# Designing a minibinder for a medaka DUF4939 protein

The target is a DUF4939 domain-containing protein from Oryzias latipes, possibly just one domain of it. All structures and outcomes here are computed, not measured.

Target sequence: MTERTGHTPDPADPEGLRYAVKQQGIALGRQADALSQVASAQQELFQRLDGLTQSLMDLTGQMAPPAAPLSPEPFHGDVEACGGFLLQCRLLFQQAPRYYNSDLSKITLIINSLRYKALQWAQAFLTTNPVTHLSYEHFIEEFKLNTKNGYYTKNSSQ

Starting binder: DLEDELKSLKKEMKEFMEKQFEEIDSSSFSKRSKKNIKRYLRRFNNRFIRRIEELLQALKKSK

Computed backbone of the complex, before any changes:
Amino acid sequence: MTERTGHTPDPADPEGLRYAVKQQGIALGRQADALSQVASAQQELFQRLDGLTQSLMDLTGQMAPPAAPLSPEPFHGDVEACGGFLLQCRLLFQQAPRYYNSDLSKITLIINSLRYKALQWAQAFLTTNPVTHLSYEHFIEEFKLNTKNGYYTKNSSQ
Amino acid sequence: DLEDELKSLKKEMKEFMEKQFEEIDSSSFSKRSKKNIKRYLRRFNNRFIRRIEELLQALKKSK
Repeated sequence: MTERTGHTPDPADPEGLRYAVKQQGIALGRQADALSQVASAQQELFQRLDGLTQSLMDLTGQMAPPAAPLSPEPFHGDVEACGGFLLQCRLLFQQAPRYYNSDLSKITLIINSLRYKALQWAQAFLTTNPVTHLSYEHFIEEFKLNTKNGYYTKNSSQ
Repeated sequence: DLEDELKSLKKEMKEFMEKQFEEIDSSSFSKRSKKNIKRYLRRFNNRFIRRIEELLQALKKSK
């Protein structure tokens, strides 16, 4: 693949179109950073709550009732819902680390929350990428990439 | 004091939520994405607050 493949034309300047696509990629990277910062800040508050929960249980001898985890809203493949879906997953992993203590358990939660075209992609992807050898980070990168590609494919199918 | 720490954490979570909404609103997310992200944050934050209230009630009963 060549860096200068101006396949999506700007009638006056193919390099101008390439620059605009690059700027959109940088903007999406900043959006991902913002969500990561939100999740990290919330993780600190959850860790403090977990510590206080343990202190109360130590003082009282009482088992704290398990917090019922908030299930992620199902994801159908809409690129604009992807950030919120991944935020829900990250917060759930932080709330219930005993249940989501491995890459496999995290990937399984995501797969079980997928529907329609997003689920179809995951089924095909896992056929060639066995879940037992798949890191969470790699899965998330491919998941995000497929969501973007589906968006661009729809817009360019004219 | 455990009760005071729980009450302080509850206040901090409410202030955190307001800050996060401001950061999301000023971000480059689309309007629809901002709505989705804020809805998810509100659900989780309300759950966090409810959990603190549950722990405060349990502490009251253990006095």

The 63-residue binder has two helices joined by a loop. Helix 1 lies along target V38, L45 and L52, the loop meets target Q31 and E80, and helix 2 runs past target L87, L70 and L49. Each mutant is built from the baseline, the best design so far.

## S28H and R51Y

Problem: Loop residue S28 hydrogen-bonds to target Q31, while R51 in helix 2 touches target L49 and bonds to the P65 backbone. What do two aromatic substitutions do?

Solution: The mutant is a poorer predicted binder. Its placement is uncertain, so neither substitution can be singled out.

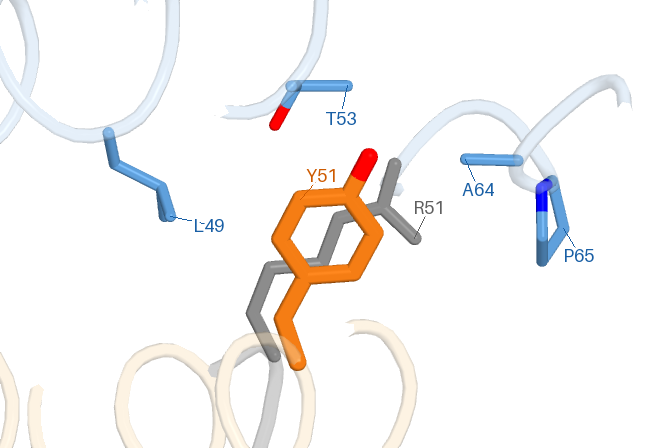
R51Y near target L49 and P65, with the old side chain gray, the new orange and target residues blue. The close-ups each come from a single predicted structure, whose polar contacts are dashed; the text counts only contacts that most of the models share.

## F44Q and A58I

Problem: In helix 2, F44 contacts target L70, L91 and Q95, and A58 grazes target L56. How does this pair fare?

Solution: It is predicted to boost binding and becomes the baseline. Q44 hydrogen-bonds to target Q42 and Q95, while I58 rests on target L56 and P65. Either polar pairing or added nonpolar contact could be responsible.

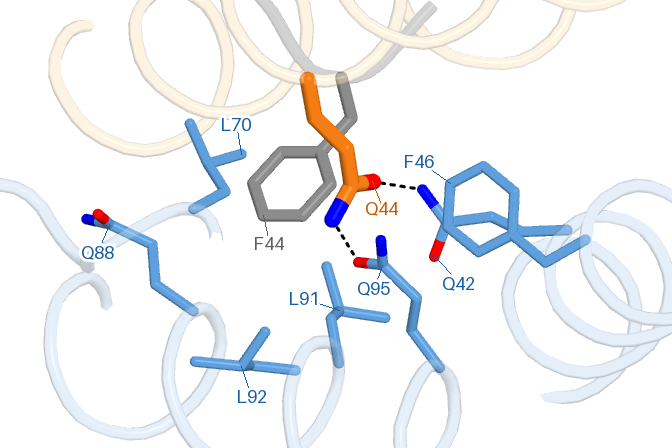
F44Q among target Q42, F46, L70 and Q95.

## R32L and S33N

Problem: Early in helix 2, R32 forms a salt bridge with target D78, and S33 bonds to the target backbone at E80 and G84. What follows from replacing both?

Solution: Predicted binding hardly moves, so the baseline stays. Those bonds disappear, but N33 bonds to target Q31, perhaps compensating.

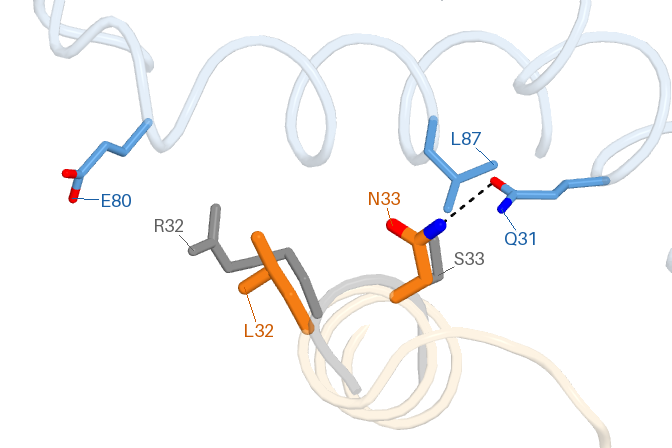
S33N and R32L near target Q31 and E80, with the old binder laid onto the new pose.

## E5D and I58V

Problem: E5 in helix 1 touches target L52, and I58 touches target L56 and P65. Does shortening both matter?

Solution: Expected affinity is about the same, and neither is kept. D5 still reaches target L52, and V58 retains only L56, suggesting the proline contact is dispensable.

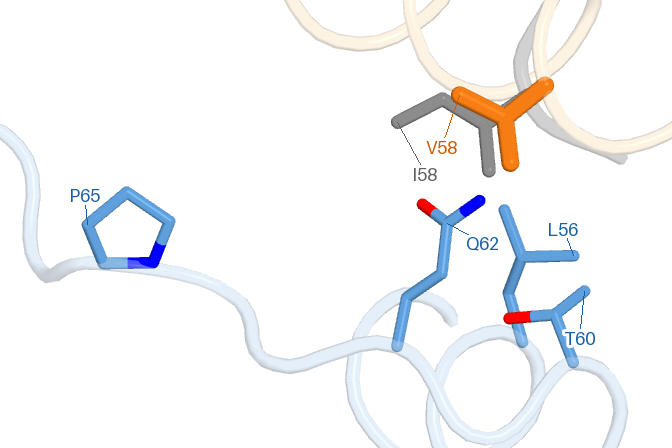
I58V beside target L56 and P65.

## S27Y and I37Y

Problem: S27 in the loop brushes target Q31, and I37 in helix 2 sits against target G84 and L87. What do tyrosines bring?

Solution: They are expected to reduce affinity and are dropped. Y27 contacts target Q31 and L35, while Y37 trades target G84 for L91. The contacts offer no clear explanation.

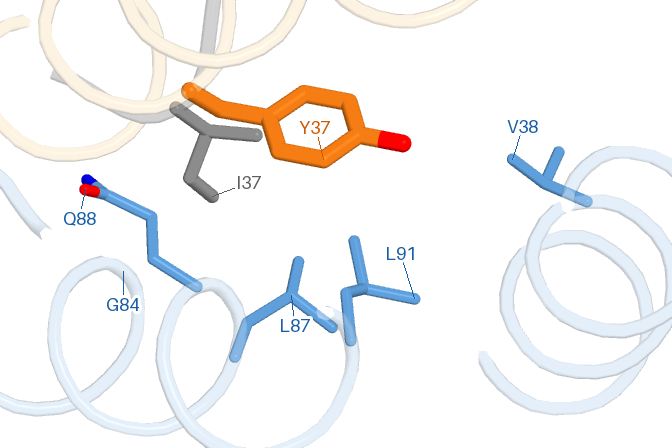
I37Y near target G84, L87 and L91.

## L9W and F29L

Problem: L9 in helix 1 meets target L45, R48 and L49, and loop residue F29 meets target L35 and L87. What if one grows and the other shrinks?

Solution: The result is a far poorer predicted binder, with no reliable placement. Tryptophan may crowd the helices, or leucine may underfill the loop's site.

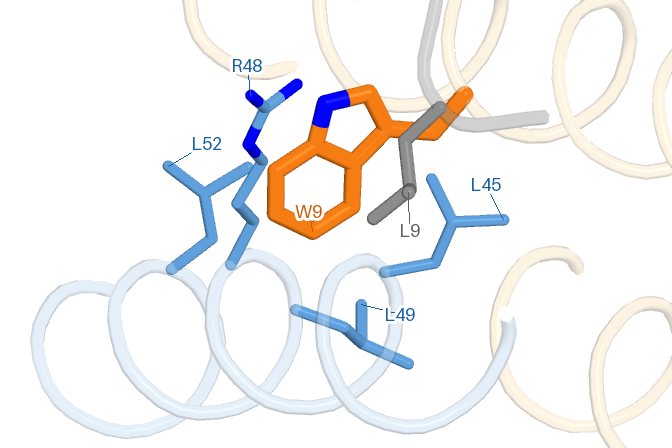
L9W beside target L45, R48, L49 and L52.

## Q44M and I58M

Problem: Q44 bonds to target Q42 and Q95, and I58 leans on target L56 and P65. How do methionines compare?

Solution: The score is essentially level, leaving the baseline in place. M44 nestles against glutamine's former partners, and M58 shifts to target M57 and Q62. Hydrogen bonds at position 44 therefore seem replaceable by packing.

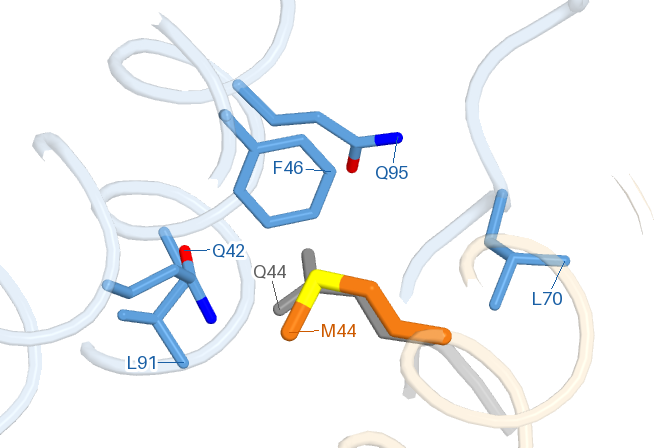
Q44M among target Q42, F46, L70 and Q95.

## R47V

Problem: R47 in helix 2 bonds to the target A68 backbone and touches target L70. What does valine change?

Solution: Predicted binding is much the same, and arginine stays. V47 keeps only the target L70 contact, so the hydrogen bond apparently contributes little.

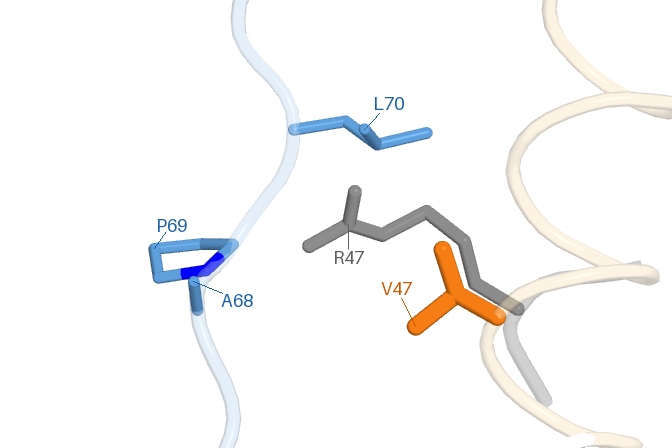
R47V beside target A68 and L70.

## E12D and E23I

Problem: In helix 1, E12 pairs with target R48, and E23 lies against target V38. What comes of changing both acids?

Solution: The mutant is a better predicted binder, and both substitutions carry forward. D12 preserves the salt bridge, while I23 covers target A34, Q37 and V38. Isoleucine plausibly suits this largely nonpolar patch, though its effect is not isolated.

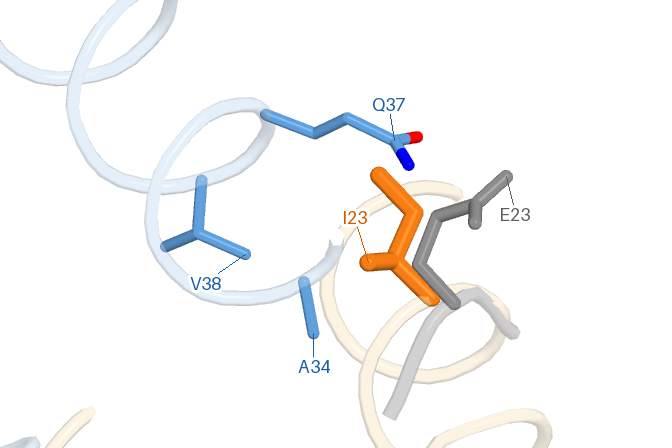
E23I near target A34, Q37 and V38.

## F16W and F29I

Problem: F16 in helix 1 spans target V38, A41, Q42 and L45, while F29 contacts target Q31, G83 and L87. How does replacing both rings turn out?

Solution: The pair is predicted to diminish binding sharply, and no dependable pose emerges. Both mutants lacking F29 fare badly, but each also introduces tryptophan, leaving the cause open.

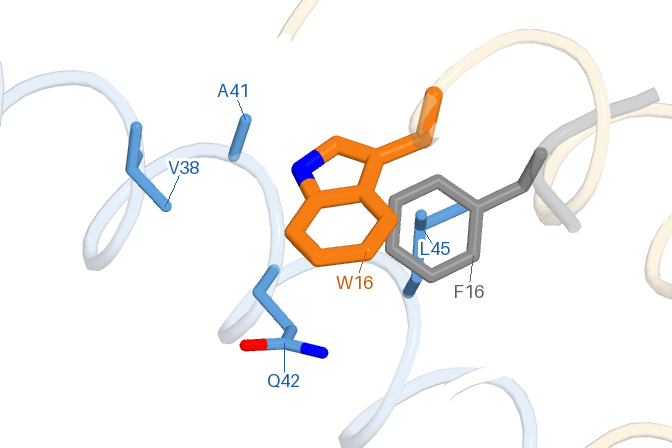
F16W beside target V38, A41, Q42 and L45.

## S28N and L55F

Problem: S28 now bonds to the target A27 backbone, and L55 in helix 2 touches target T53 and L56. What is the effect of enlarging them?

Solution: Expected affinity falls steeply, so both are discarded. N28 adds a backbone bond to target Q31, and F55 adds target L49 and A64. Extra bulk may displace helix 2, since R43 and Q44 lose contacts with target S71 and F46, respectively.

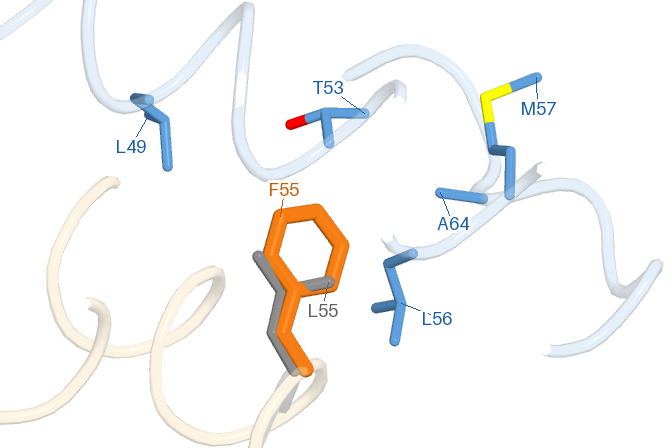
L55F among target L49, T53, L56 and A64.

## S33A and I58V

Problem: S33 bonds to the target backbone at E80 and G84, and I58 contacts target L56. What happens when both are trimmed?

Solution: This mutant is inferior by the score and is set aside. A33 loses its bonds, and binder S30 loses its own to target E80, while V58 keeps its contact. I58V was tolerated in an earlier pair, so suspicion falls on alanine, which, unlike serine or asparagine, has no side-chain hydrogen-bond donor.

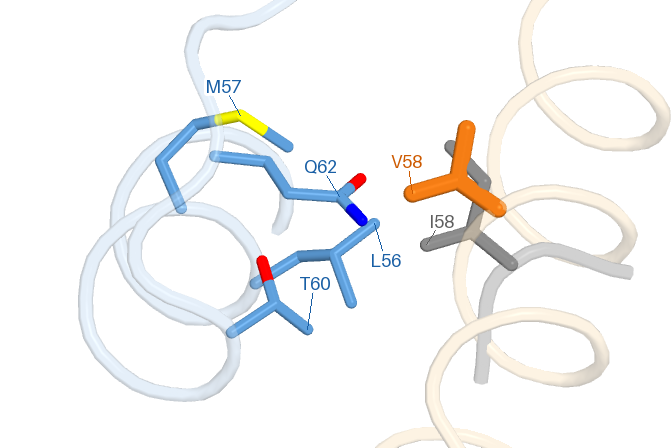
I58V near target L56, M57 and T60.

## N36S and R51K

Problem: N36 in helix 2 skims target E73, A81 and Q88, while R51 contacts target L49 and bonds to P65. Do these conservative substitutions matter?

Solution: Predicted binding is nearly unchanged, and the baseline stands. S36 bonds to target E73 and Q88, while K51 loses target P65, so the effects may cancel.

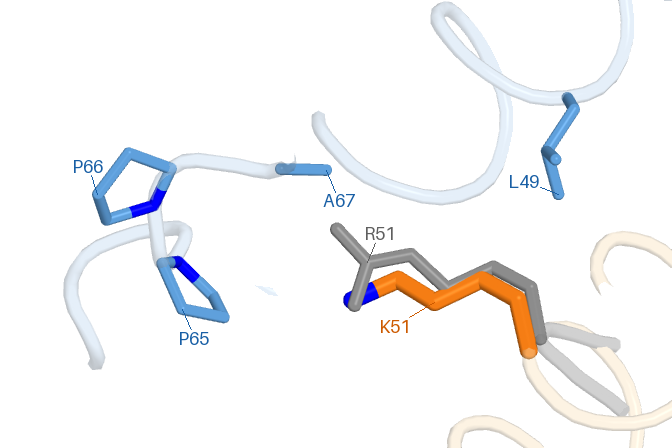
R51K beside target L49 and P65.

## Y40F

Problem: Y40 in helix 2 lies against target S71, P72 and Q88. What does removing its hydroxyl do?

Solution: It is expected to enhance affinity greatly, and F40 joins the baseline. The ring keeps those contacts and adds target L92. It probably settles in better without a hydroxyl that is costly to bury.

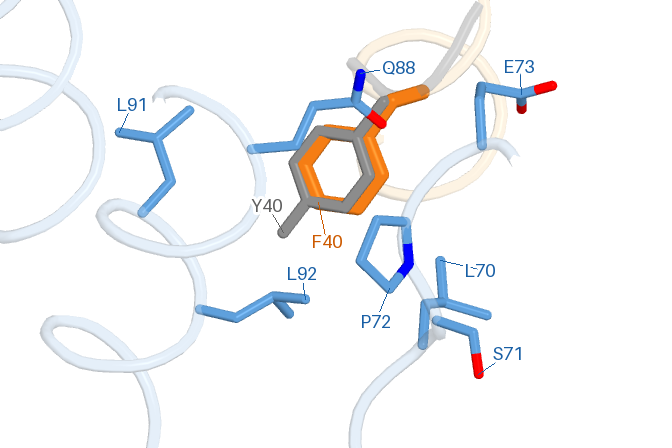
Y40F among target S71, P72, Q88 and L92.

## F40D and L59Y

Problem: F40 contacts target S71, P72, Q88 and L92, and L59, late in helix 2, touches target L56. How do aspartate and tyrosine fare?

Solution: They make a much poorer predicted binder and are dropped. D40 only grazes target Q88, and binder F29 and S30 lose contacts, although Y59 adds target L59. A short, charged side chain likely leaves the ring's site unfilled.

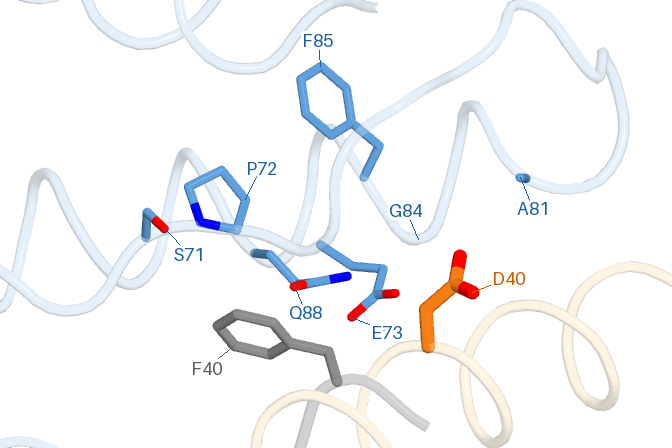
F40D near target S71, P72 and Q88.

## I24Y and R47M

Problem: I24 in helix 1 touches target V38, while R47 contacts target L70 and bonds to the A68 backbone. What does this combination do?

Solution: Superior by the score, it becomes the baseline. Y24 bridges target L35, V38 and L87, while M47 keeps only target L70. Valine's neutrality at position 47 points toward Y24 as the cause, without proving it.

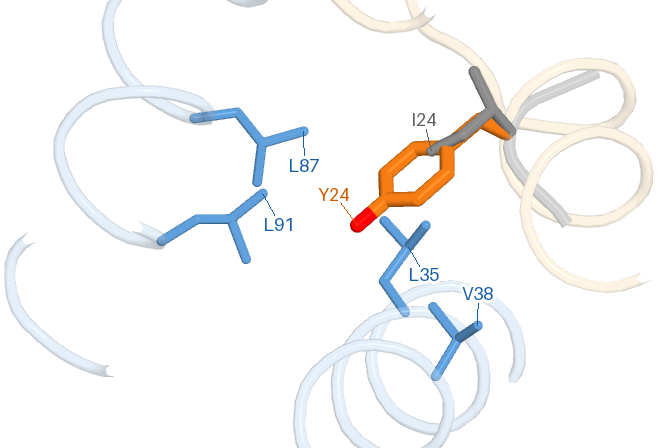
I24Y among target L35, V38 and L87.

## The final design

The best design carries E12D, E23I, I24Y, Y40F, F44Q, R47M and A58I. It is a far better predicted binder than the start, with a confidently modelled interface.

Final sequence: DLEDELKSLKKDMKEFMEKQFEIYDSSSFSKRSKKNIKRFLRRQNNMFIRRIEELLQILKKSK

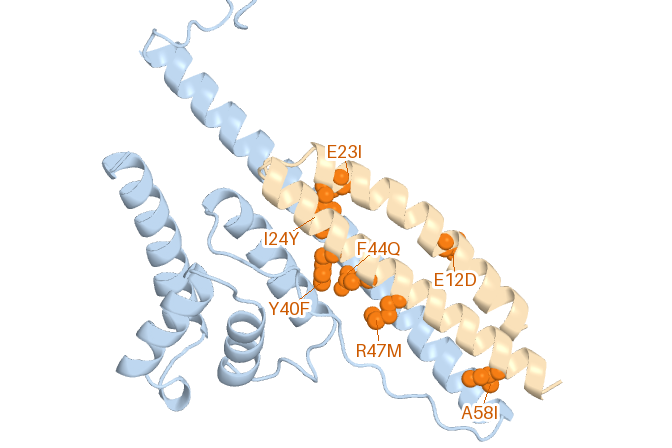
The final complex, with the target pale blue, the binder pale orange and substituted side chains as orange spheres.

## What this target wants

The predictions favor nonpolar coverage of the target's helices: binder L9, F16, F48 and L55 along target V38 to L56, and I23, Y24, F29 and I37 around target L35, V38 and L87. The clearest preference is phenylalanine at binder position 40, beside target P72 and L92.

Among polar contacts, they favor a hydrogen-bonding side chain at binder position 33 and retain an acid at 12 facing target R48. Binder position 44 accepts glutamine or methionine, while 47 and 58 tolerate several nonpolar side chains.

They disfavor a hydroxyl on the ring at binder position 40. With less certainty, because these substitutions came in pairs, they also disfavor aspartate there, replacing F29 or S28, alanine at 33, and larger aromatics at 9, 16, 27, 37, 51 or 55. More contacts alone do not ensure better predicted binding.